The target was a bacterial CinA C-terminal domain-containing protein, possibly a single domain of it, and the binder was an 85-residue minibinder.

Target sequence: MTFLSNEQKSLAEEIAATLVERGETVAVAESTTGGLLSAALLWVPGASRYYAGGGVVYTLKSRTVLGGVSAEQYANYRGTTPEMLATLAESMRAQLNVTWCVAESGLAGPTGGRSAPAGRTTVSVAGPAAKSEVFETGSDDREANMIAFTTYGLTMLRDAIKGAPAS

Starting binder: SKLDEFVEKVLEDYKKEPGARKLDEVDVAMLRVFIAQLEKAGFNIEGVSKEMRVKLGKALVPLYYGVPADSDAFQDEIEKLAAAQ

Computed backbone of the complex, before any changes:
């Protein structure tokens, strides 16, 4: 019994190896994954070489207090958008003075919202090759969605790092 | 500004209510932003009763403390308050 899938472990190992080789670092600002993104990155032995820190920023207040998104940056808040998550990822990246940050926020379920279904998450990677995406599982299974969102966040982070020239 | 004066009145009235949360500077800044969004949605901050100011504090403060960031509860409450005026 393990708390990470083989896919998540493989992704974390790829990320770790590449970051160590390049002397690069990463931070995490996660919501719905509940700490699983950080746990995957920390699972690889020697994680202090690349993992600078992270936080679970599940509520709006926590995005400000822990994530550094000022109240004024909510002036046009209409829920989580790729733009909002890019702001959060860049804020955490700057706060910890790291190369990369992955941010995640979504609706694991079973209850969805009026503008977004359960099983939708937004992931943003800040750094040399910034990208934000919306991902949907099509499921309202809360635990399965948390797992899938974690895999997706790791995939986006891995792809961004490998697609960028070394900093 | 008229917005800042209104926010101060909402805070003053909210603080007196049974069960009111203790608010820090971040809470006040967030409340101001959310009241500004309410104003943009059509809520007129002039001539608002004390009863309505208490209602605003009770409706908006919990949204940023106890609601997941991806919830529609904030947007729903903003639209409800603006429409009810």
């Amino acid at each position: 019994m393990t708390f990470l899938s083989n896919e998540q472990k493989s992704l974390a190992e790829e990320i770790a190896a590449t970051l160590v080789e390049r002397g690069e670092t990463v931070a995490v600002a996660e919501s719905t994954t509940g700490g699983l993104l950080s746990a995957a990155l920390l699972w690889v032995p020697g994680a202090s070489r690349y993992y600078a820190g992270g936080g679970v920023v599940y509520t709006l207040k926590s995005r400000t207090v822990l994530g550094g998104v000022s109240a004024e940056q909510y002036a046009n808040y209409r829920g989580t958008t790729p733009e909002m998550l890019a702001t959060l990822a860049e804020s955490m990246r700057a706060q910890l003075n790291v190369t990369w940050c992955v941010a995640e926020s979504g609706l694991a379920g079973p209850t969805g919202g009026r503008s977004a279904p359960a099983g939708r998450t937004t992931v943003s990677v800040a750094g040399p090759a910034a990208k934000s995406e919306v991902f949907e599982t099509g499921s309202d299974d809360r635990e399965a969605n948390m797992i899938a969102f974690t895999t997706y966040g790791l995939t986006m982070l891995r792809d961004a790092i490998k697609g960028a020239p070394a900093s | 500004s008229k917005l800042d004066e209104f926010v101060e009145k909402v805070l003053e009235d909210y603080k007196k209510e049974p069960g009111a949360r203790k608010l820090d500077e971040v809470d006040v800044a967030m409340l101001r932003v959310f009241i500004a969004q309410l104003e943009k949605a059509g809520f007129n901050i002039e001539g608002v009763s004390k009863e309505m100011r208490v209602k605003l504090g009770k409706a908006l403060v919990p949204l940023y403390y106890g609601v997941p960031a991806d919830s529609d509860a904030f947007q729903d409450e903003i639209e409800k308050l603006a429409a009810a005026q």

The site on the target comprised a helical patch including L60, K61, R63, T64, A71 and Y74, the strand residues S105 to L107, and loops at V57 to T59, A75 to T80 and G113 to A116. All structures and outcomes here were computed, with binding judged from predicted complexes rather than measured. Each trial altered the running best, initially the starting binder, and every substitution refers to a binder position.

## Trial 1: K40M+Y65F

Effect on affinity, K40M+Y65F: none expected. In binder helix 3, F65 still rested against target K61 but lacked the tyrosine's hydrogen bond to it, suggesting that this bond was dispensable. Position 40, in helix 2, only grazed the target as either residue. Neither substitution was kept.

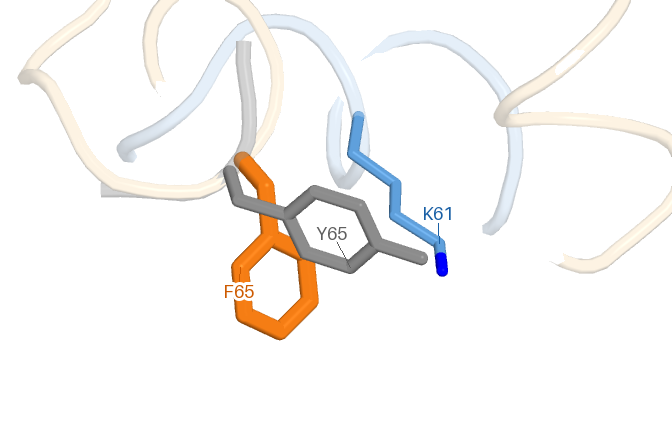
Y65F beside target K61, with the old side chain gray, the new one orange and target residues blue. Throughout, dashed lines are the polar contacts of just the one model drawn; the text goes by what most predictions agree on, which may be fewer bonds.

## Trial 2: M30S+A69Y

With M30S+A69Y in the binder, predicted affinity fell. Serine, in helix 2, hardly reached target A71 and Y74, which methionine had covered. In the binder loop, Y69 lost alanine's backbone hydrogen bonds to target Y58 and Y77, and the binder shifted. Either lost packing or added bulk could have been responsible.

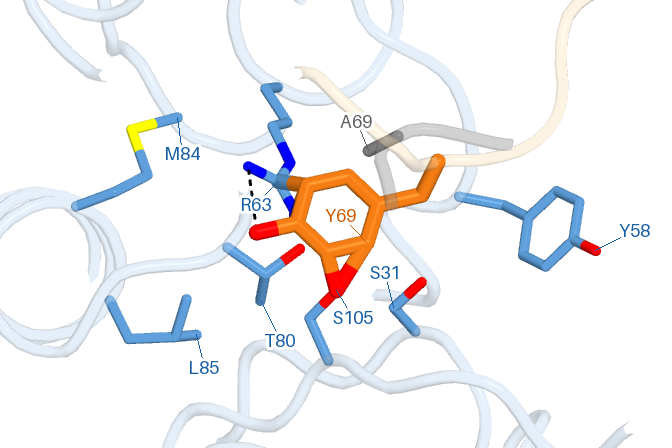
A69Y among target Y58, R63, T80 and S105.

## Trial 3: M30K+Y65W

Against the running best, M30K+Y65W lost heavily on predicted affinity. Binder K30 gained hydrogen bonds to target T64 and Y74, while W65 kept only packing with target K61. Binder V33 and Q37 lost their hold on target Y74. The new bonds may not have repaid the cost of placing a charge against a largely nonpolar patch.

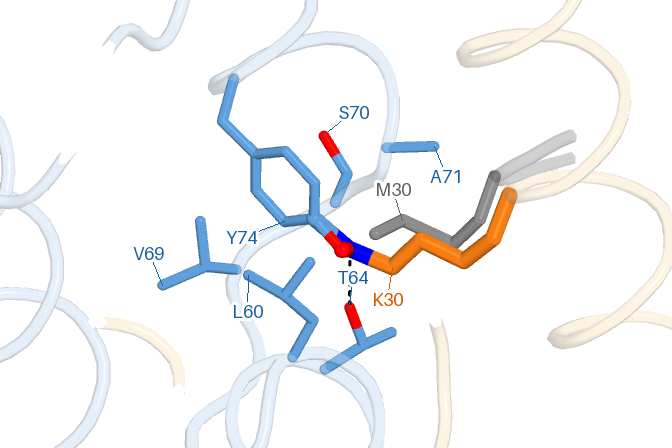
M30K near target T64, A71 and Y74.

## Trial 4: D24P+A69T

For D24P+A69T, modelled binding showed a loss relative to the running best. Proline removed binder D24's salt bridge to target K61, and T69 made no lasting contact. As with tyrosine, enlarging binder A69 coincided with losing its backbone bonds, hinting at a tight space, though neither substitution was tested alone.

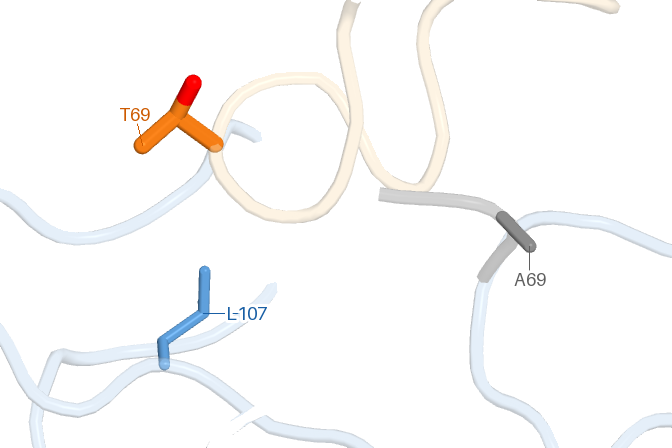
A69T with target L107, the old binder laid onto the new pose.

## Trial 5: D72S

Effect on affinity, D72S: none expected. In the binder loop, serine gave up aspartate's hydrogen bonds to target S115 but still lay against G113 and bonded to the R114 backbone. A small polar residue apparently sufficed here. The running best was unchanged.

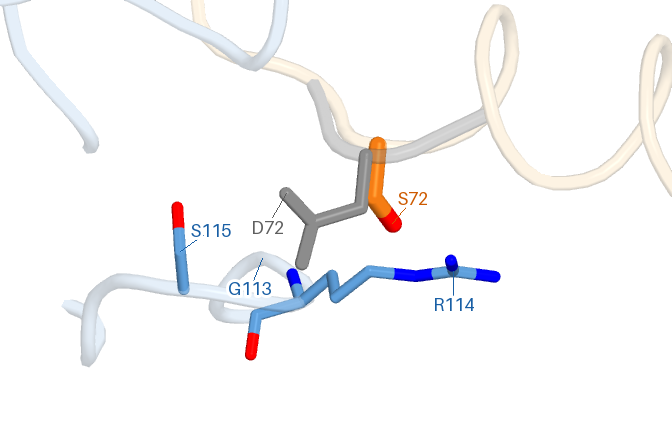
D72S beside target G113, R114 and S115.

## Trial 6: D70K

Putting D70K into the binder lowered predicted affinity. The loop aspartate had formed a salt bridge with target R63 and hydrogen bonds to T80, S105 and G106. Lysine bonded to target Y58 and T80 but lost the rest of that network, and a positive charge probably suited the neighbourhood of R63 poorly.

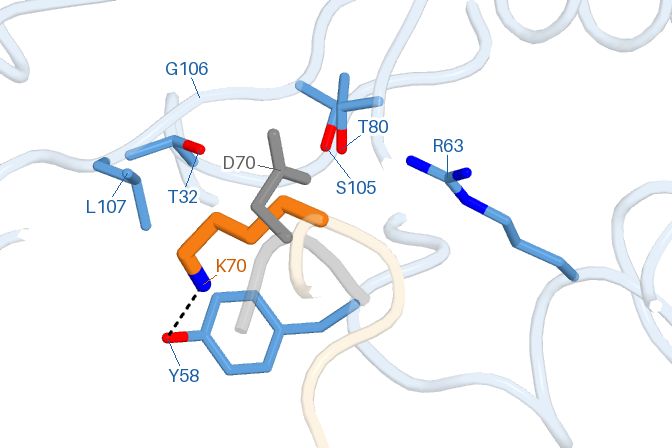
D70K among target Y58, R63, T80 and S105 to L107.

## Trial 7: M30L+Y65S

Against the running best, M30L+Y65S won on predicted affinity. Binder L30 retained methionine's packing with target A71 and Y74 and also reached K61. S65 touched that lysine without tyrosine's hydrogen bond, while binder V26 and D27 newly settled against it. A snugger fit around target K61 may explain the gain, which belonged to the pair. Both were carried forward.

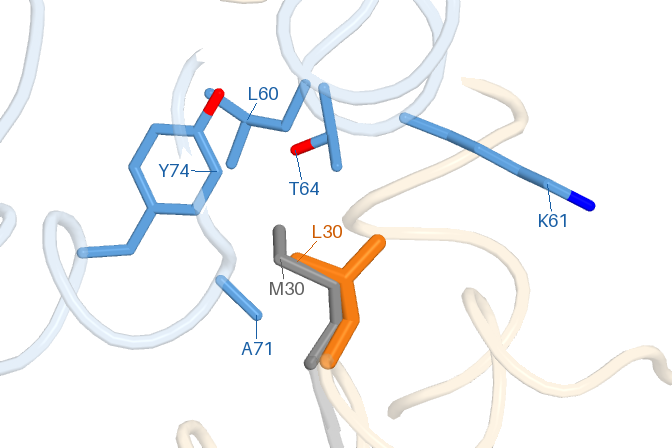
M30L near target K61, A71 and Y74.

## Trial 8: D70G

Computed binding for D70G showed a loss relative to the running best. Glycine scarcely met target T80 and S105 to L107, giving up aspartate's hydrogen bonds and packing. Binder A69 gained a backbone bond to target T80, apparently too little compensation in this design.

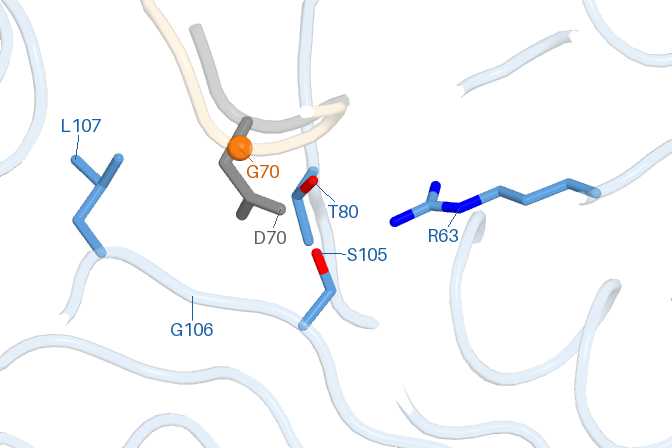
D70G near target R63, T80 and S105 to L107.

## Trial 9: Q37R

Predicted effect on affinity, Q37R: beneficial. From binder helix 2, glutamine had hydrogen-bonded to the target Y74 backbone and to R78. Arginine dropped the R78 bond but reached the backbones of Y74, A75 and Y77. Its long side chain ends in several hydrogen-bond donors, a likely match for exposed carbonyls where a helix ends. Q37R joined the running best.

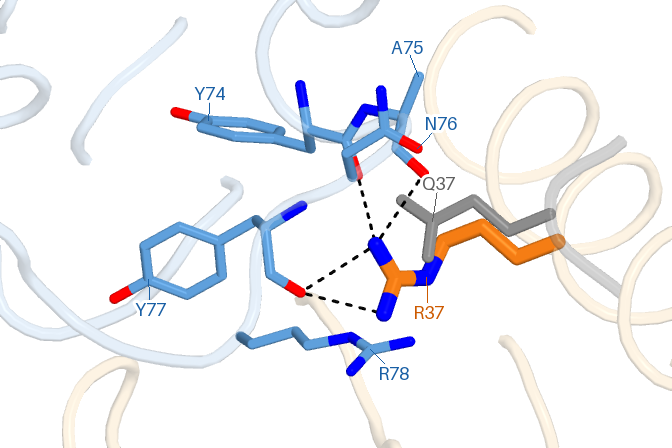
Q37R beside target Y74 to R78.

## Trial 10: L30Y+Y64W

When L30Y+Y64W went into the binder, predicted affinity held. Y30 still covered target A71 and Y74 and added hydrogen bonds to L60 and T64. W64, in helix 3, preserved the backbone bonds to target L60 and K61. Binder V33 lost its contact with target Y74, so gains and losses may have cancelled. Neither substitution was kept.

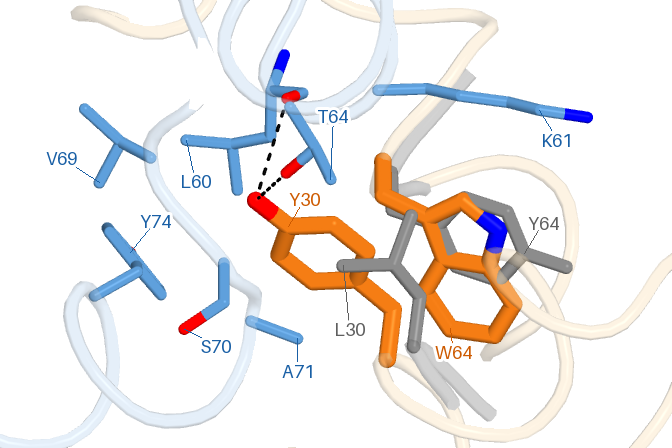
L30Y+Y64W around target L60, K61, T64, A71 and Y74.

## Trial 11: D27F+D70E

Against the running best, D27F+D70E lost badly on predicted affinity. Binder E70 preserved most of aspartate's contacts, but F27, in helix 2, lost the salt bridge to target K61. The binder shifted, D24 lost its bridge too, and binder R21 came close to the like-charged lysine. Disrupted charge pairing seemed the likelier cause.

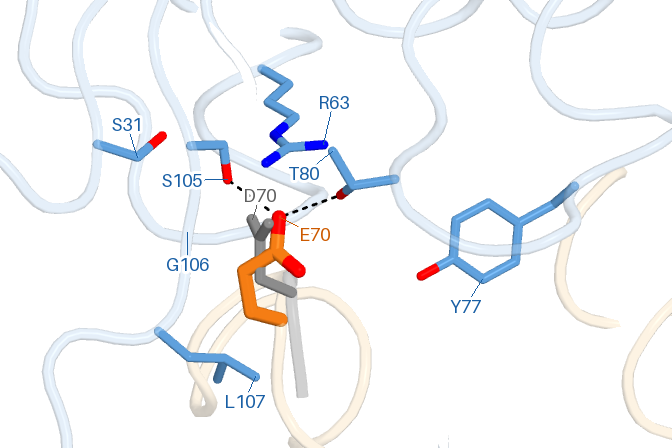
D70E among target R63, T80 and S105 to L107.

## Trial 12: V67L+S71I

Modelled binding for V67L+S71I showed a large loss relative to the running best. Binder loop position 67 remained marginal to the interface. I71 touched target L60 but lost serine's backbone bond to R114, while binder R37 and Y64 also lost hydrogen bonds. The bulkier pair may have distorted the loop.

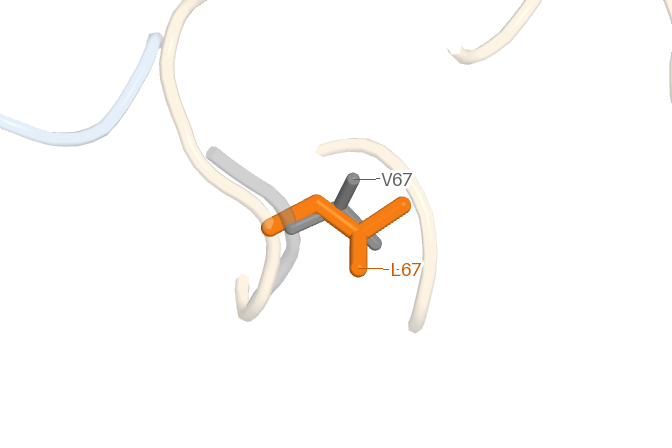
V67L, with no target residue close enough to be drawn.

## Trial 13: D72E+E79A

Effect on affinity, D72E+E79A: none expected. Binder E72 kept aspartate's packing and its bond to target S115, though not the bond to the R114 backbone. E79A removed a salt bridge from binder helix 4 to target R114, which therefore seemed dispensable. The running best stayed as it was.

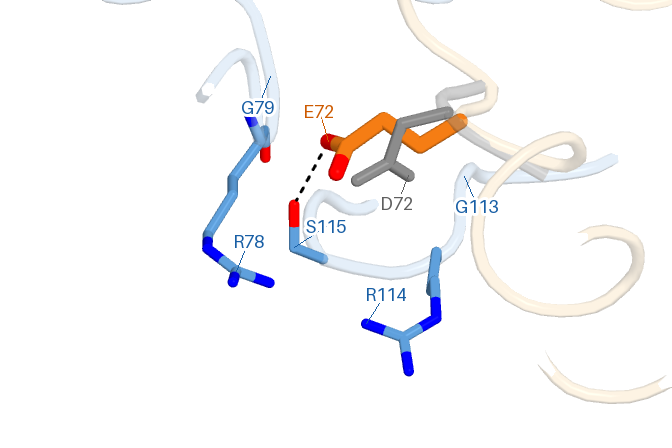
D72E near target R78, G79, R114 and S115.

## Trial 14: R37I+F74A

With R37I+F74A in the binder, predicted affinity dropped. Isoleucine still touched target A75 but could not donate arginine's hydrogen bonds. In binder helix 4, alanine gave up phenylalanine's packing against target L60 and Y77. Both losses plausibly contributed.

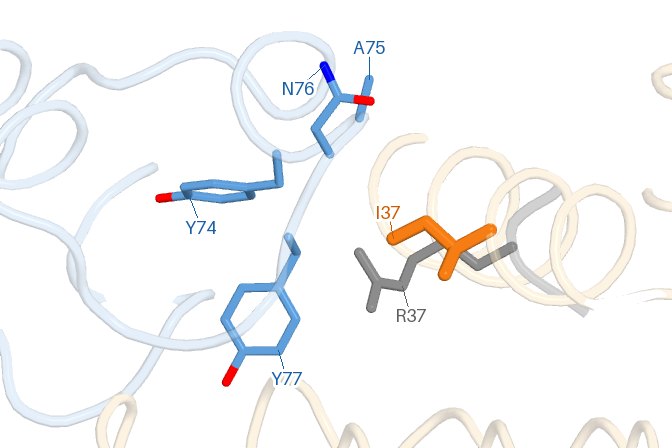
R37I beside target Y74 to Y77.

## Trial 15: S71D+F74P

Against the running best, S71D+F74P lost on predicted affinity. Binder D71 still bonded to the target R114 backbone, but P74 made no sustained contact. This again suggested that the aromatic ring against target L60 and Y77 mattered, although proline could also have disturbed helix 4.

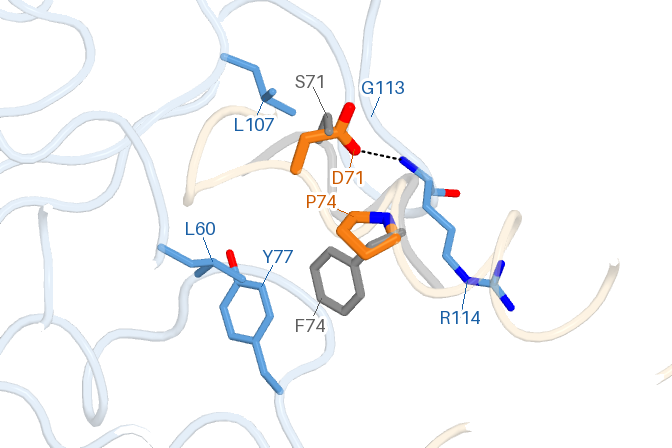
S71D+F74P near target L60, Y77 and R114.

## Trial 16: P62E+D70G

Computed binding for P62E+D70G showed a gain over the running best. Position 62, in binder helix 3, had no lasting target contact as either residue. G70 lost aspartate's polar network, while binder D72 gained a bond to the target A116 backbone.

These contacts did not explain the gain. D70G alone had lost in trial 8, before Q37R, so its effect may have depended on the surrounding sequence, or replacing proline may have eased the helix. Both substitutions were carried forward.

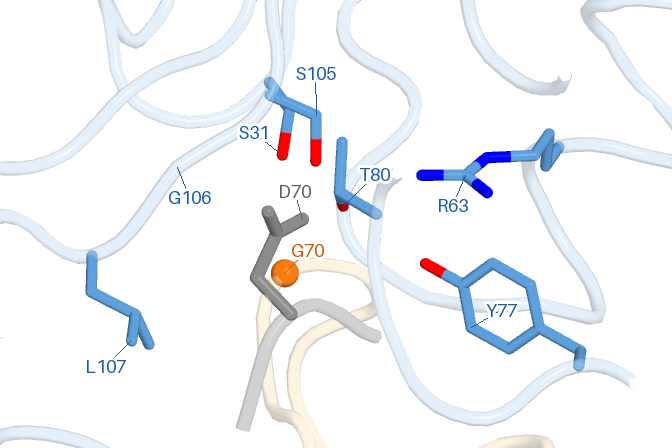
D70G near target R63, T80 and S105 to L107.

## Trial 17: R37A+G70D

Predicted effect on affinity, R37A+G70D: strongly detrimental. Binder D70 recovered hydrogen bonds to target T80, S105 and G106, but A37 lost those to the Y74 and Y77 backbones, and binder D72 let go of target A116. Losing arginine was a plausible cause, consistent with trials 9 and 14, though it was not isolated here.

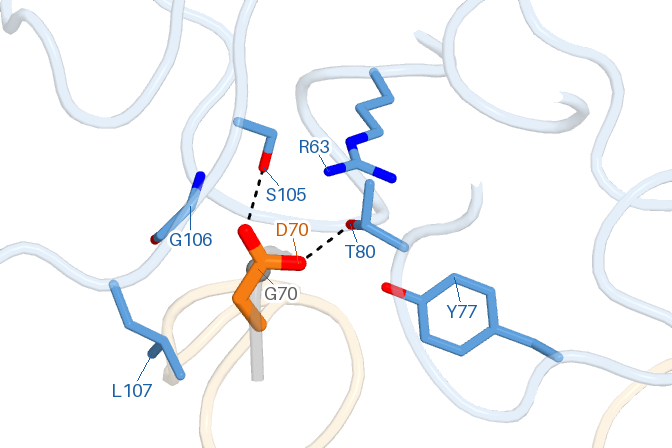
G70D among target R63, T80 and S105 to L107.

## Trial 18: K40R+Y64H

When K40R+Y64H entered the binder, predicted affinity fell sharply. Binder position 40 remained peripheral. H64 lost tyrosine's backbone bonds to target L60 and K61, and binder S65 slipped off K61. Since tryptophan had preserved those bonds, a large aromatic side chain may have helped hold this stretch in place.

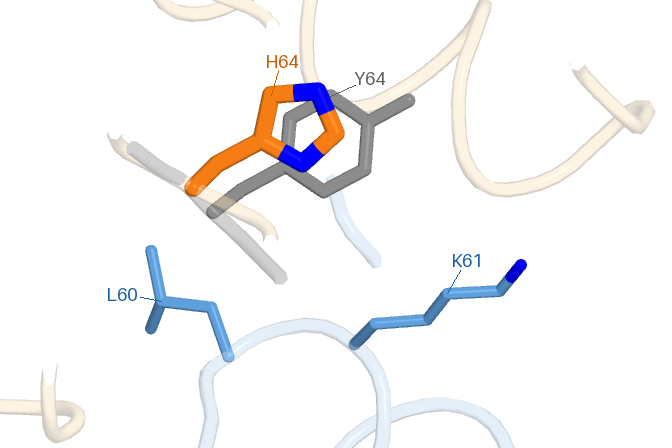
Y64H beside target L60 and K61.

## The final design

The overall best came from trial 16. It carried M30L, Q37R, P62E, Y65S and D70G, had a confidently modelled interface, and was predicted to bind far better than the starting binder.

Final binder: SKLDEFVEKVLEDYKKEPGARKLDEVDVALLRVFIARLEKAGFNIEGVSKEMRVKLGKALVELYSGVPAGSDAFQDEIEKLAAAQ

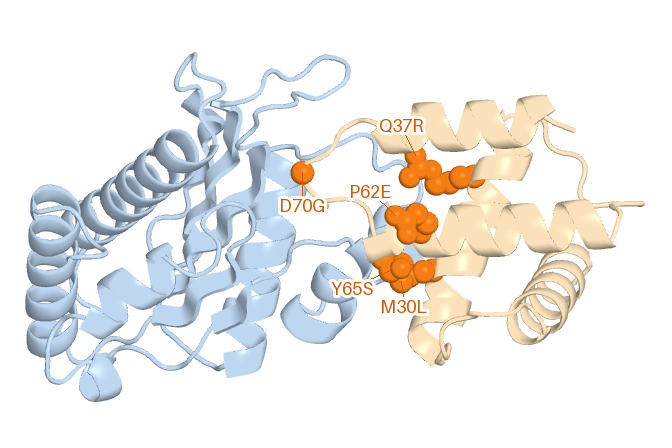
The whole final complex, with the target pale blue, the binder pale orange and side chains that differ from the start as orange spheres.

## What the target wanted

The predictions favored surrounding target K61 with acidic residues at binder positions 24 and 27 and close packing from V26, L30 and S65. They favored nonpolar cover for target A71 and Y74 from binder L30 and V33, and arginine at binder 37 to bond with the target backbone. Large aromatics suited binder 64, beside target K61, and binder 74, against target L60 and Y77. In the binder loop, alanine suited 69, and 72 accepted aspartate, serine or glutamate. Glycine at 70 was favored only in the design that also carried E62 and R37.

The predictions disfavored lysine at binder 70. With less certainty, because these substitutions came in pairs, they argued against serine or lysine at 30, added bulk at 67, 69 and 71, histidine at 64, and removing the acids at 24 and 27, the arginine at 37 or the ring at 74.